The target is a peripheral membrane component of a potassium transporter from an unclassified Candidatus Hydrogenedentes bacterium, and the sequence used here may be just one domain of it.

Target sequence: MRSDAMVAQAEAYENLSRKAAMTLESATVHAGAVLANVSVRNANFPEEAILGAIRRGSATVVPRGSTLIHPGDELILLTTQEKSPQIREWLTEKTQ

The site lies largely on the target's strands, where Met22, Leu24, Ile50, Ile76 and Leu78 offer a hydrophobic surface. Nearby are a loop running from Val62 to Ser66 and the charged side chains of Arg41 and Arg55. The binder is a helical miniprotein of 87 residues.

Starting design: MSSRDEEKLAILFEAMKKFAKALADDEDDEVLRRRFKKALNALRAIKKSGSSSSAEDRAMAPYFAFFLAAYGLEDPEVIEEVREFLS

Predicted starting complex, target first:
């Protein structure tokens, strides 16, 4: 049962996000997506976002420049509240 | 009153950005450790400046999650520090 603890965490996070201007954006890289099989260095993430982690199955992969992004990876980006919609659109375009 | 906490959050975000860029540029471990420690110290400054609210501490968890996932999962001292921050 993952819902109650995660809901409480999400609510606290949303309250600070309204005040502090920071949030997370994430997306799963689909097969055939622009970012599939591209290195972090060559992915050209927007300057307004920080790629903090790559989730691969149950593992977390450190996103060094030489790290290759795989289909199925979940990319986790930190950005500002102001830029979050732009980053979400970028992620959707590059991971779909 | 003036919000020094907002300035400290901006400093933390910039430090995290520099750390993430160093990772993407394949910088040496020495550079990575220095930038990681700078970001961690900026986070500690936020906690130390009197943010006693558990809601603010929990809202800072995403920053620690990025650090934990990006660099510090291999270092037991960092893992323990993150656990203390989240508790």
């Amino acid at each position: 049962m993952r819902s109650d603890a995660m809901v409480a965490q999400a609510e606290a996070y949303e309250n600070l996000s309204r005040k502090a201007a920071m949030t997370l954006e994430s997306a799963t890289v689909h097969a055939g997506a622009v970012l599939a099989n591209v290195s972090v260095r060559n992915a050209n993430f927007p300057e307004e976002a920080i790629l903090g982690a790559i989730r691969r199955g149950s593992a977390t992969v450190v996103p060094r420049g030489s790290t290759l992004i795989h289909p199925g990876d979940e990319l986790i980006l930190l950005t500002t509240q102001e830029k979050s919609p732009q980053i979400r659109e970028w992620l959707t375009e590059k991971t779909q | 009153m003036s919000s020094r906490d907002e300035e400290k959050l901006a400093i933390l975000f910039e430090a995290m950005k520099k750390f993430a860029k160093a990772l993407a540029d394949d910088e040496d471990d020495e550079v990575l450790r220095r930038r990681f420690k700078k970001a961690l110290n900026a986070l500690r400054a936020i906690k130390k400046s009197g943010s006693s609210s558990s809601a603010e501490d929990r809202a800072m968890a995403p920053y620690f999650a990025f650090f934990l996932a990006a660099y510090g999962l291999e270092d037991p001292e960092v893992i323990e520090e993150v656990r203390e921050f989240l508790s």

Every structure and outcome here comes from computational prediction, and none has been measured. In the starting model, the binder's first helix lies against the target's Met22, Ile50 and the loop, while its third helix covers the target's Leu24, Ile76 and Leu78. Each candidate is made from the running best, initially this design, and compared with it. Mutations always refer to the binder.

The first candidate is D26Y. The binder's Asp26, in the loop after its first helix, forms a salt bridge with the target's Arg41 and hydrogen bonds to the backbone of Gly65 and Ser66. The modelled interface deteriorates sharply, and the binder can no longer be placed with confidence. Tyrosine is bulky and uncharged, so it probably cannot replace a small carboxylate that serves both an arginine and a stretch of backbone.

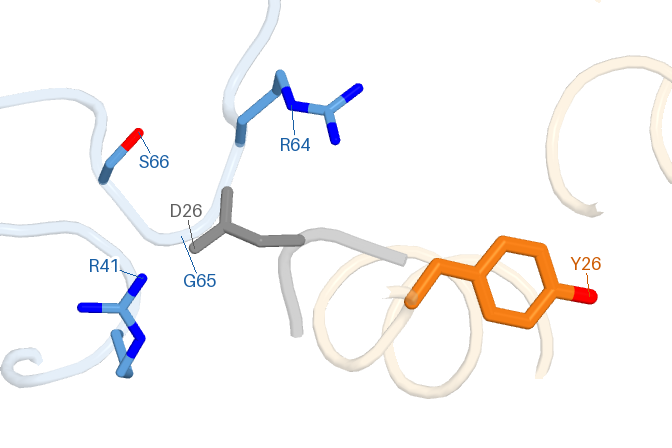
D26Y laid onto the earlier pose near the target's Arg41, Arg64, Gly65 and Ser66, with the old side chain gray, the new one orange and target residues blue. These views use one predicted model apiece and draw its polar contacts as dashes; only those that persist from model to model count as bonds in the text.

Y63I alters the third helix, where the binder's Tyr63 rests against the target's Met22 and Leu78. The modelled interface is about as good as before, so the starting design stays. The binder shifts, and Ile63 finds no steady partner. The aromatic ring appears dispensable, perhaps because the new placement makes up for its loss.

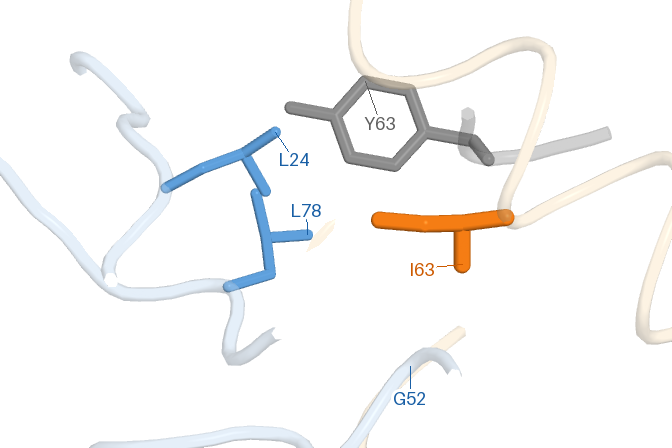
Y63I near the target's Leu24, Gly52 and Leu78, with the old binder laid onto the new pose.

R58K/P62Q/F66D changes the same helix. The binder's Arg58 has no regular contact, its Pro62 touches the target's Leu24, and its Phe66 touches Leu24 and Ile76. Again the modelled interface holds level, and the mutations are not kept. The pose moves, and none of the new residues engages the target consistently. Giving up these hydrophobic contacts at no net cost suggests that the third helix is not yet tightly seated.

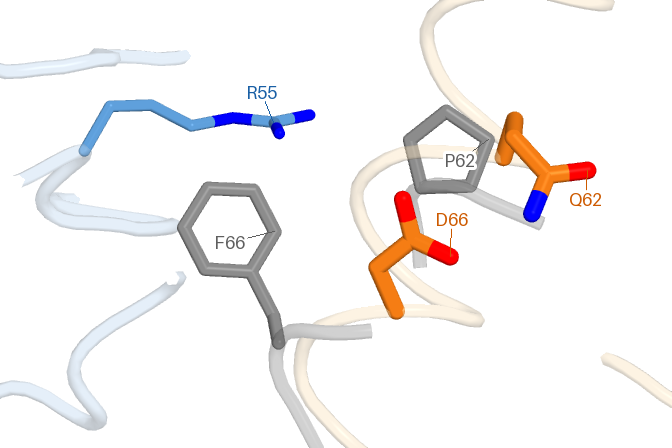
F66D and P62Q with the target's Arg55, the old binder laid onto the new pose.

L32Y/Y63I again replaces the tyrosine beside the target's Met22 and Leu78, along with the binder's Leu32, a second-helix residue that grazes the target's Arg64. This time the modelled interface deteriorates severely, leaving no reliable pose. Since Y63I alone was neutral, L32Y or the combination is the likely cause. A larger ring may disturb the packing of the binder's own helices, though no contacts are available to show it.

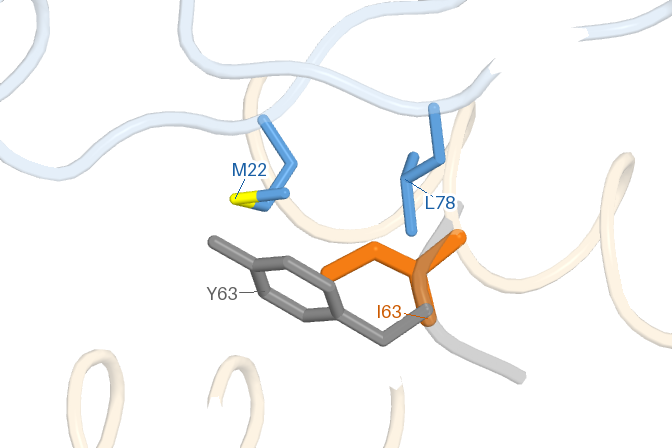
Y63I beside the target's Met22 and Leu78.

In F66D/F67L, the binder's Phe66 starts out against the target's Leu24 and Ile76, while its neighbour Phe67 has no steady contact. The modelled interface improves greatly, and this candidate becomes the running best. The binder settles into a new pose, with Asp66 lightly touching the target's Arg55 and Thr60, and Leu67 lying against the target's Pro63. Elsewhere, the binder's Glu6 gains a hydrogen bond to the target's Ser17, and its Met60 reaches the target's Thr23 and Leu24. Removing both rings plausibly lets the helix reseat with an acid near an arginine. F66D brought no gain in its earlier company, however, and F67L is untested alone, so the credit belongs to the pair.

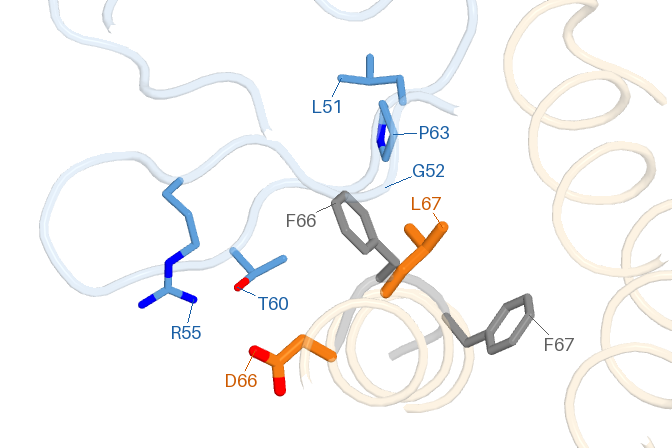
F66D and F67L among the target's Leu51, Gly52, Arg55, Thr60 and Pro63, with the old binder laid onto the new pose.

A24Q lengthens the binder's Ala24, near the end of the first helix, whose backbone hydrogen bonds to that of the target's Gly65. The result is a plain deterioration of the modelled interface. Gln24 keeps that bond and reaches the target's Val40, but the distant bond from the binder's Glu6 to the target's Ser17 disappears. A long polar side chain may fit this corner poorly and nudge the whole helix.

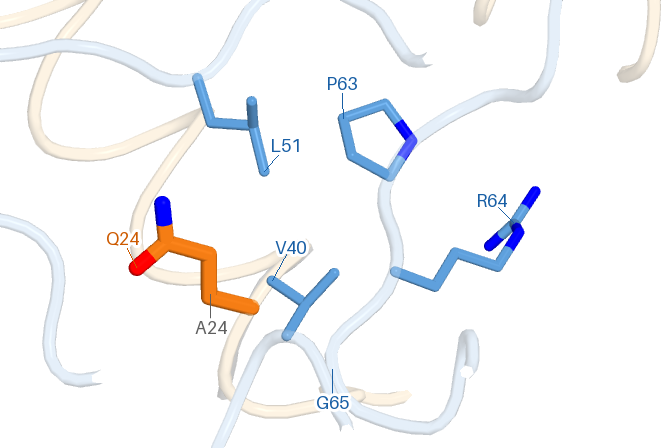
A24Q among the target's Val40, Leu51, Pro63, Arg64 and Gly65.

Next comes M60I, at a third-helix methionine that spans the target's Met22, Thr23 and Leu24. The modelled interface neither improves nor deteriorates appreciably, and the running best stands. The shorter Ile60 only brushes the target's Leu24, which suggests that methionine's full reach is not essential.

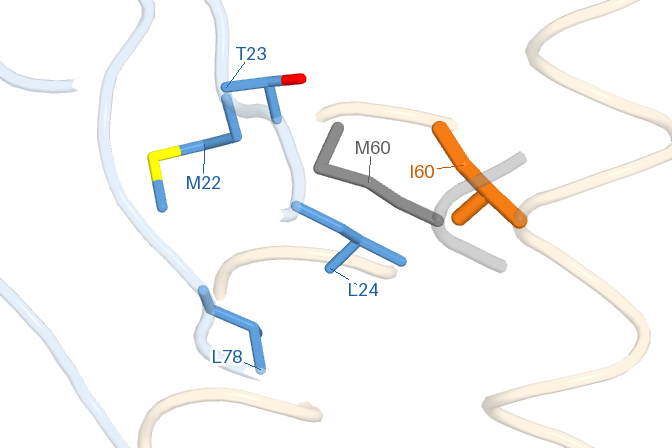
M60I beside the target's Met22, Thr23, Leu24 and Leu78.

A20S/A59Q makes two alanines polar. The binder's Ala20 lightly touches the target's Ile50 and Leu51, and its Ala59 has no lasting contact. Little changes in the quality of the modelled interface, and neither mutation is retained. Ser20 keeps the same light touch and Gln59 skims the target's Leu24, while the binder's Glu6 loses the target's Ser17 and its Met60 loses the target's Leu24. Serine is probably small enough to stand in for alanine, but it gains no polar partner.

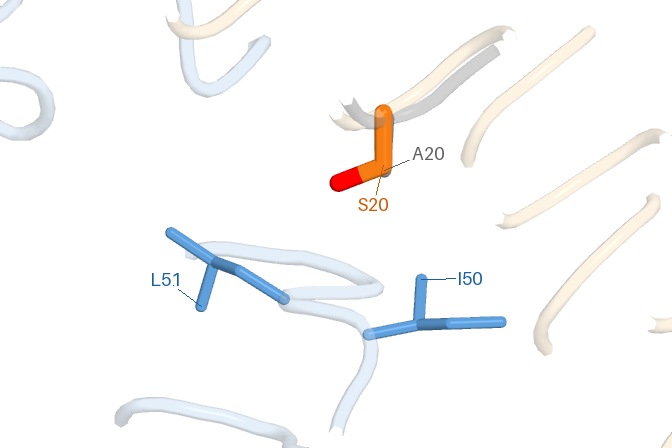
A20S next to the target's Ile50 and Leu51.

E6M/L23I/E74D replaces three contacting residues. The binder's Glu6 hydrogen bonds to the target's Ser17, and its Glu74 forms a salt bridge with the target's Arg64. Its Leu23 lies along the target's Val62, Pro63 and Arg64, with a backbone hydrogen bond to Gly65. The modelled interface deteriorates drastically, and no dependable pose emerges. Methionine cannot reproduce the acid's hydrogen bond, isoleucine branches closer to the backbone than leucine, and aspartate has less reach than glutamate. Any of these could be responsible.

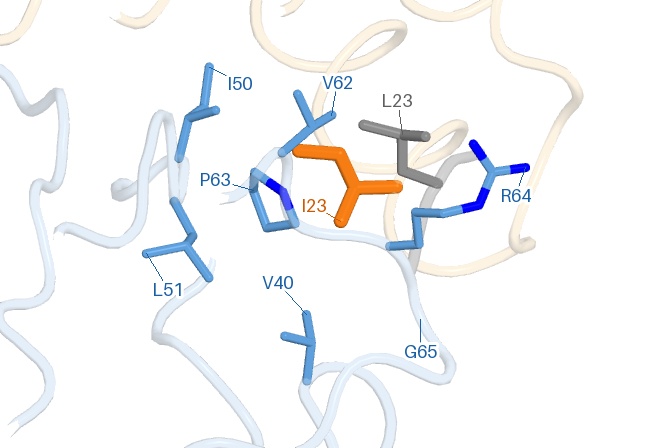
L23I among the target's Val40, Ile50, Leu51, Val62, Pro63, Arg64 and Gly65.

S3L/M60I/Y63I combines two familiar mutations with one at the binder's Ser3, which has no steady contact. The binder's Met60 covers the target's Met22, Thr23 and Leu24, and its Tyr63 now touches the target's Leu24 and Ile76. The modelled interface improves, and all three mutations enter the running best. Ile60 sits against the target's Met22 and Leu24, Ile63 meets Ile76, and Leu3 stays clear. Two compact hydrophobic side chains may fit the strands better together, but the contacts do not really explain the gain. Each isoleucine was neutral alone, although Y63I was tested before the binder reseated, and a contribution from S3L cannot be excluded.

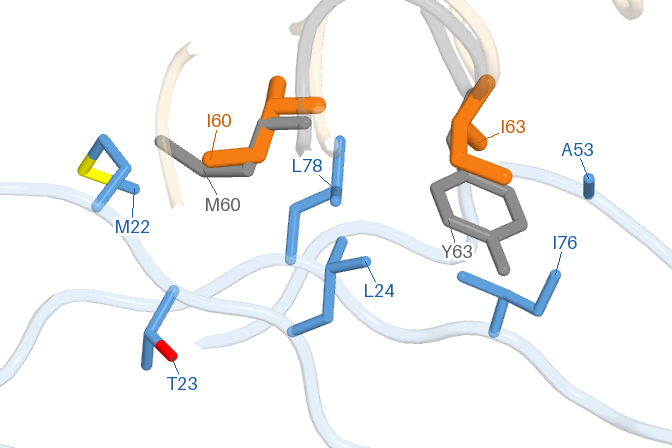
M60I and Y63I over the target's Met22, Thr23, Leu24, Ala53, Ile76 and Leu78.

E6I acts alone on the binder's Glu6, which has no consistent target contact in the new running best. The modelled interface deteriorates steeply, and the binder's placement becomes uncertain. No lost contact accounts for this. Glutamate near the start of a helix can stabilize it, and its charge may help orient the binder, but both explanations are conjecture.

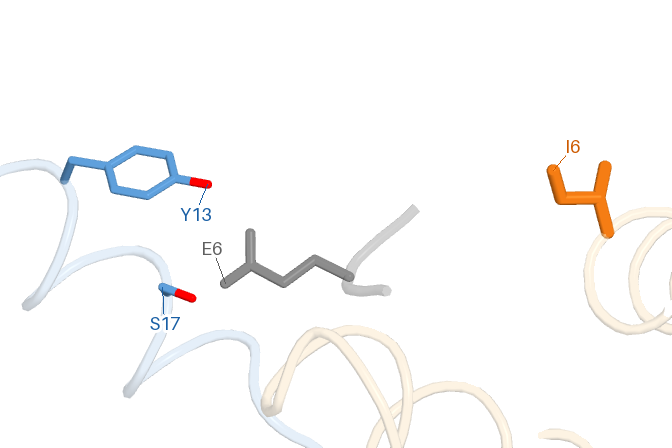
E6I laid onto the earlier pose near the target's Tyr13 and Ser17.

A24T returns to the binder's alanine whose backbone bonds to the target's Gly65. Here the modelled interface improves, making this the running best. Thr24 nestles against the target's Val40 and Pro63, while the binder's Lys17 gains the target's Met22 and its Phe64 gains the target's Leu24. The backbone bonds from binder positions 23 and 24 to the target's Gly65 are lost, as is Asp26's packing against that glycine. Threonine's short branch seems to fill a space that alanine leaves open and that glutamine, tried on an earlier design, suited poorly.

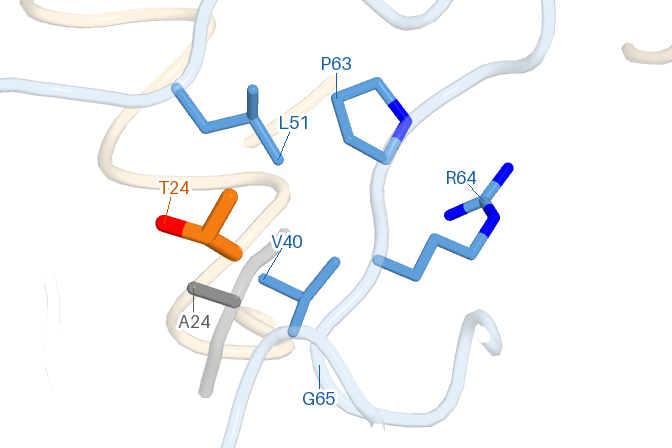
A24T among the target's Val40, Leu51, Pro63, Arg64 and Gly65.

R4E/E6I changes the start of the first helix, where the binder's Arg4 has no steady partner and its Glu6 now grazes the target's Ser17. A large deterioration of the modelled interface follows. Glu4 makes no regular contact, while Ile6 meets the target's Tyr13 and Leu16. Meanwhile the binder's Phe13 loses the target's Thr23 and Leu24, and its Leu67 loses the target's Thr60. New packing at the edge may come at the expense of the centre, and a nearby acid evidently fails to make up for replacing Glu6.

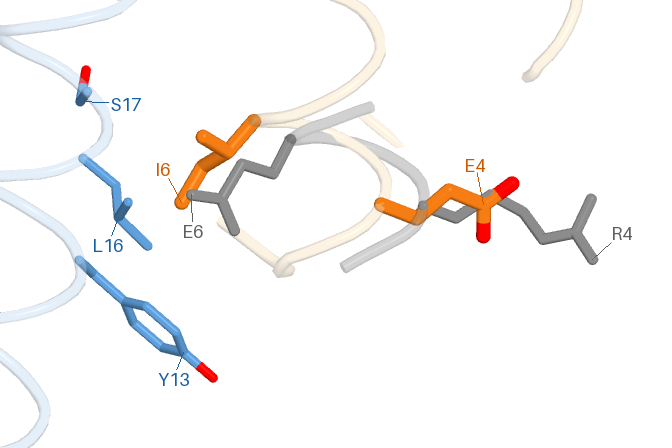
E6I and R4E with the target's Tyr13, Leu16 and Ser17, the old binder laid onto the new pose.

E6I/F13R/E56A replaces that same glutamate beside the target's Ser17, the binder's Phe13, which covers the target's Met22, Thr23 and Leu24, and its Glu56, which has no stable contact. The modelled interface deteriorates, though less than in the other E6I candidates. In a shifted pose, Ile6 lies against the target's Tyr13, Leu16, Ser17 and Ala20. Arg13 hydrogen bonds to the backbone of the target's Lys19 and touches Ala20 and Met22, while Ala56 skims the target's Met22 and Thr23. Despite other new contacts, the binder's Lys17, Lys21 and Thr24 lose the target's Met22, Ile50 and Pro63, respectively. The rearrangement seems to compensate only in part, and the effect of F13R cannot be separated out.

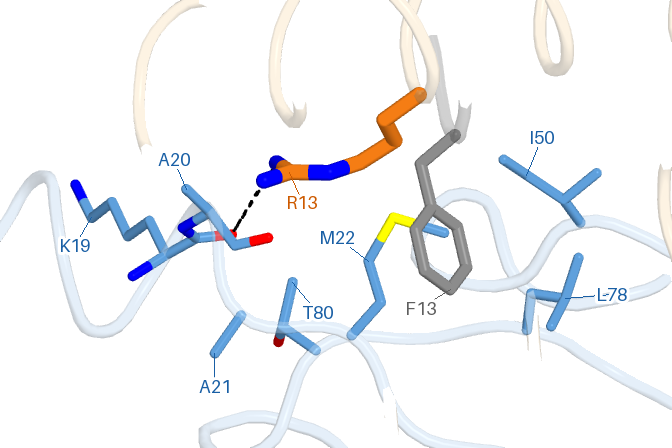
F13R among the target's Lys19, Ala20, Ala21, Met22, Ile50, Leu78 and Thr80.

L23A/I63V/F64M swaps three hydrophobic residues. The binder's Leu23 lines the target's Val62, Pro63 and Arg64, its Ile63 touches the target's Leu24 and Ile76, and its Phe64 touches Leu24 and Leu78. The modelled interface deteriorates heavily. Val63 keeps its partners, but Ala23 and Met64 reach theirs only faintly, and a restored backbone bond from the binder's Thr24 to the target's Gly65 does not make up the difference. Thinner packing at positions 23 and 64 is the likeliest cause.

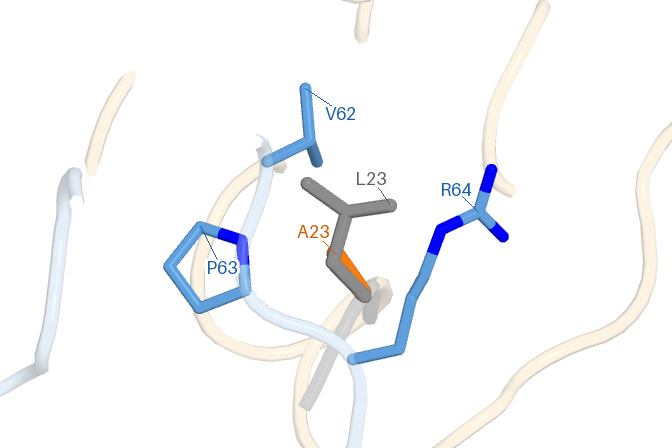
L23A beside the target's Val62, Pro63 and Arg64.

T24A/L67A puts alanine in place of the binder's Thr24, which meets the target's Val40 and Pro63, and its Leu67, which meets the target's Thr60 and Val62. With both trimmed, the modelled interface deteriorates so far that no pose is trustworthy. Earlier designs docked with Ala24, so losing Leu67 probably adds to the cost of undoing A24T.

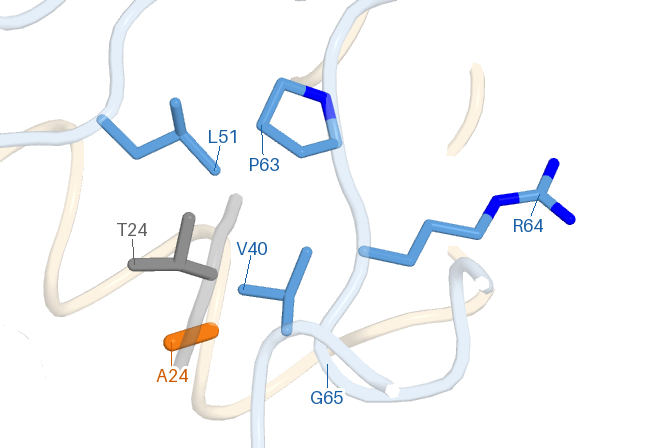
T24A among the target's Val40, Leu51, Pro63, Arg64 and Gly65.

A10K/D66N/L67A involves the binder's Ala10, which has no steady contact, its Asp66, now in a salt bridge with the target's Arg55, and its Leu67, against the target's Thr60 and Val62. The modelled interface deteriorates markedly. The pose shifts, and neutral Asn66 instead bonds to the backbone of the target's Gly52 and touches Val62. Lys10 and Ala67 have no consistent partners, and the binder's Phe13 slides from the target's Thr23 and Leu24 toward Ile50, Leu78 and Thr79, as it sat at the start. Losing both the acid and the leucine plausibly undoes the third helix's improved seating, although A10K may contribute.

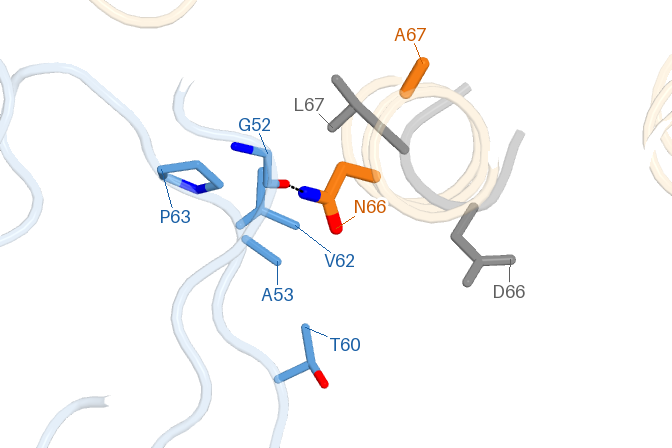
D66N and L67A near the target's Gly52, Ala53, Thr60, Val62 and Pro63, with the old binder laid onto the new pose.

The overall best design carries S3L/A24T/M60I/Y63I/F66D/F67L. Its modelled interface is confidently predicted and greatly improved over the start.

Final design: MSLRDEEKLAILFEAMKKFAKALTDDEDDEVLRRRFKKALNALRAIKKSGSSSSAEDRAIAPIFADLLAAYGLEDPEVIEEVREFLS

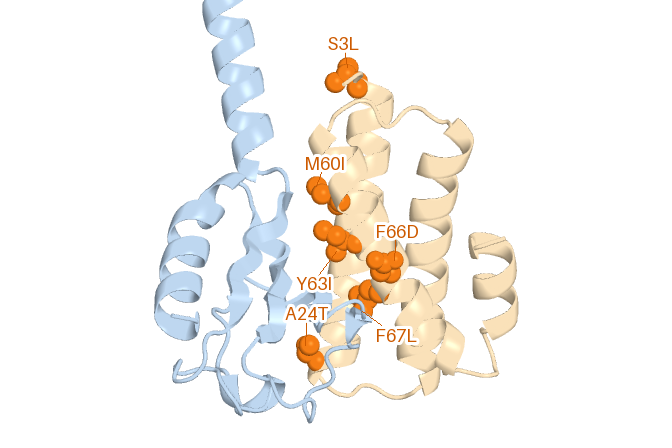
The final complex, with the target pale blue, the binder pale orange and side chains that differ from the start shown as orange spheres.

The predictions favor a binder that covers the target's strand surface around Met22, Leu24, Ile76 and Leu78 with hydrophobic side chains, here Phe13, Ile60, Ile63 and Phe64, while its Lys17 and Lys21 lie against the target's Ile50. Along the target's Thr60 to Arg64, they favor leucines at binder positions 23 and 67. Position 24 does best with a short, branched threonine against the target's Val40 and Pro63. Two acids complete the interface, the binder's Asp26 facing the target's Arg41 and its Asp66 facing Arg55.

The predictions argue against tyrosine in place of Asp26, glutamine at position 24, and a hydrophobic replacement for Glu6, even though that residue scarcely meets the target. On the evidence of combined mutations only, they also disfavor phenylalanines at both 66 and 67, tyrosine at 32, and cutting either of the leucines at 23 and 67 back to alanine.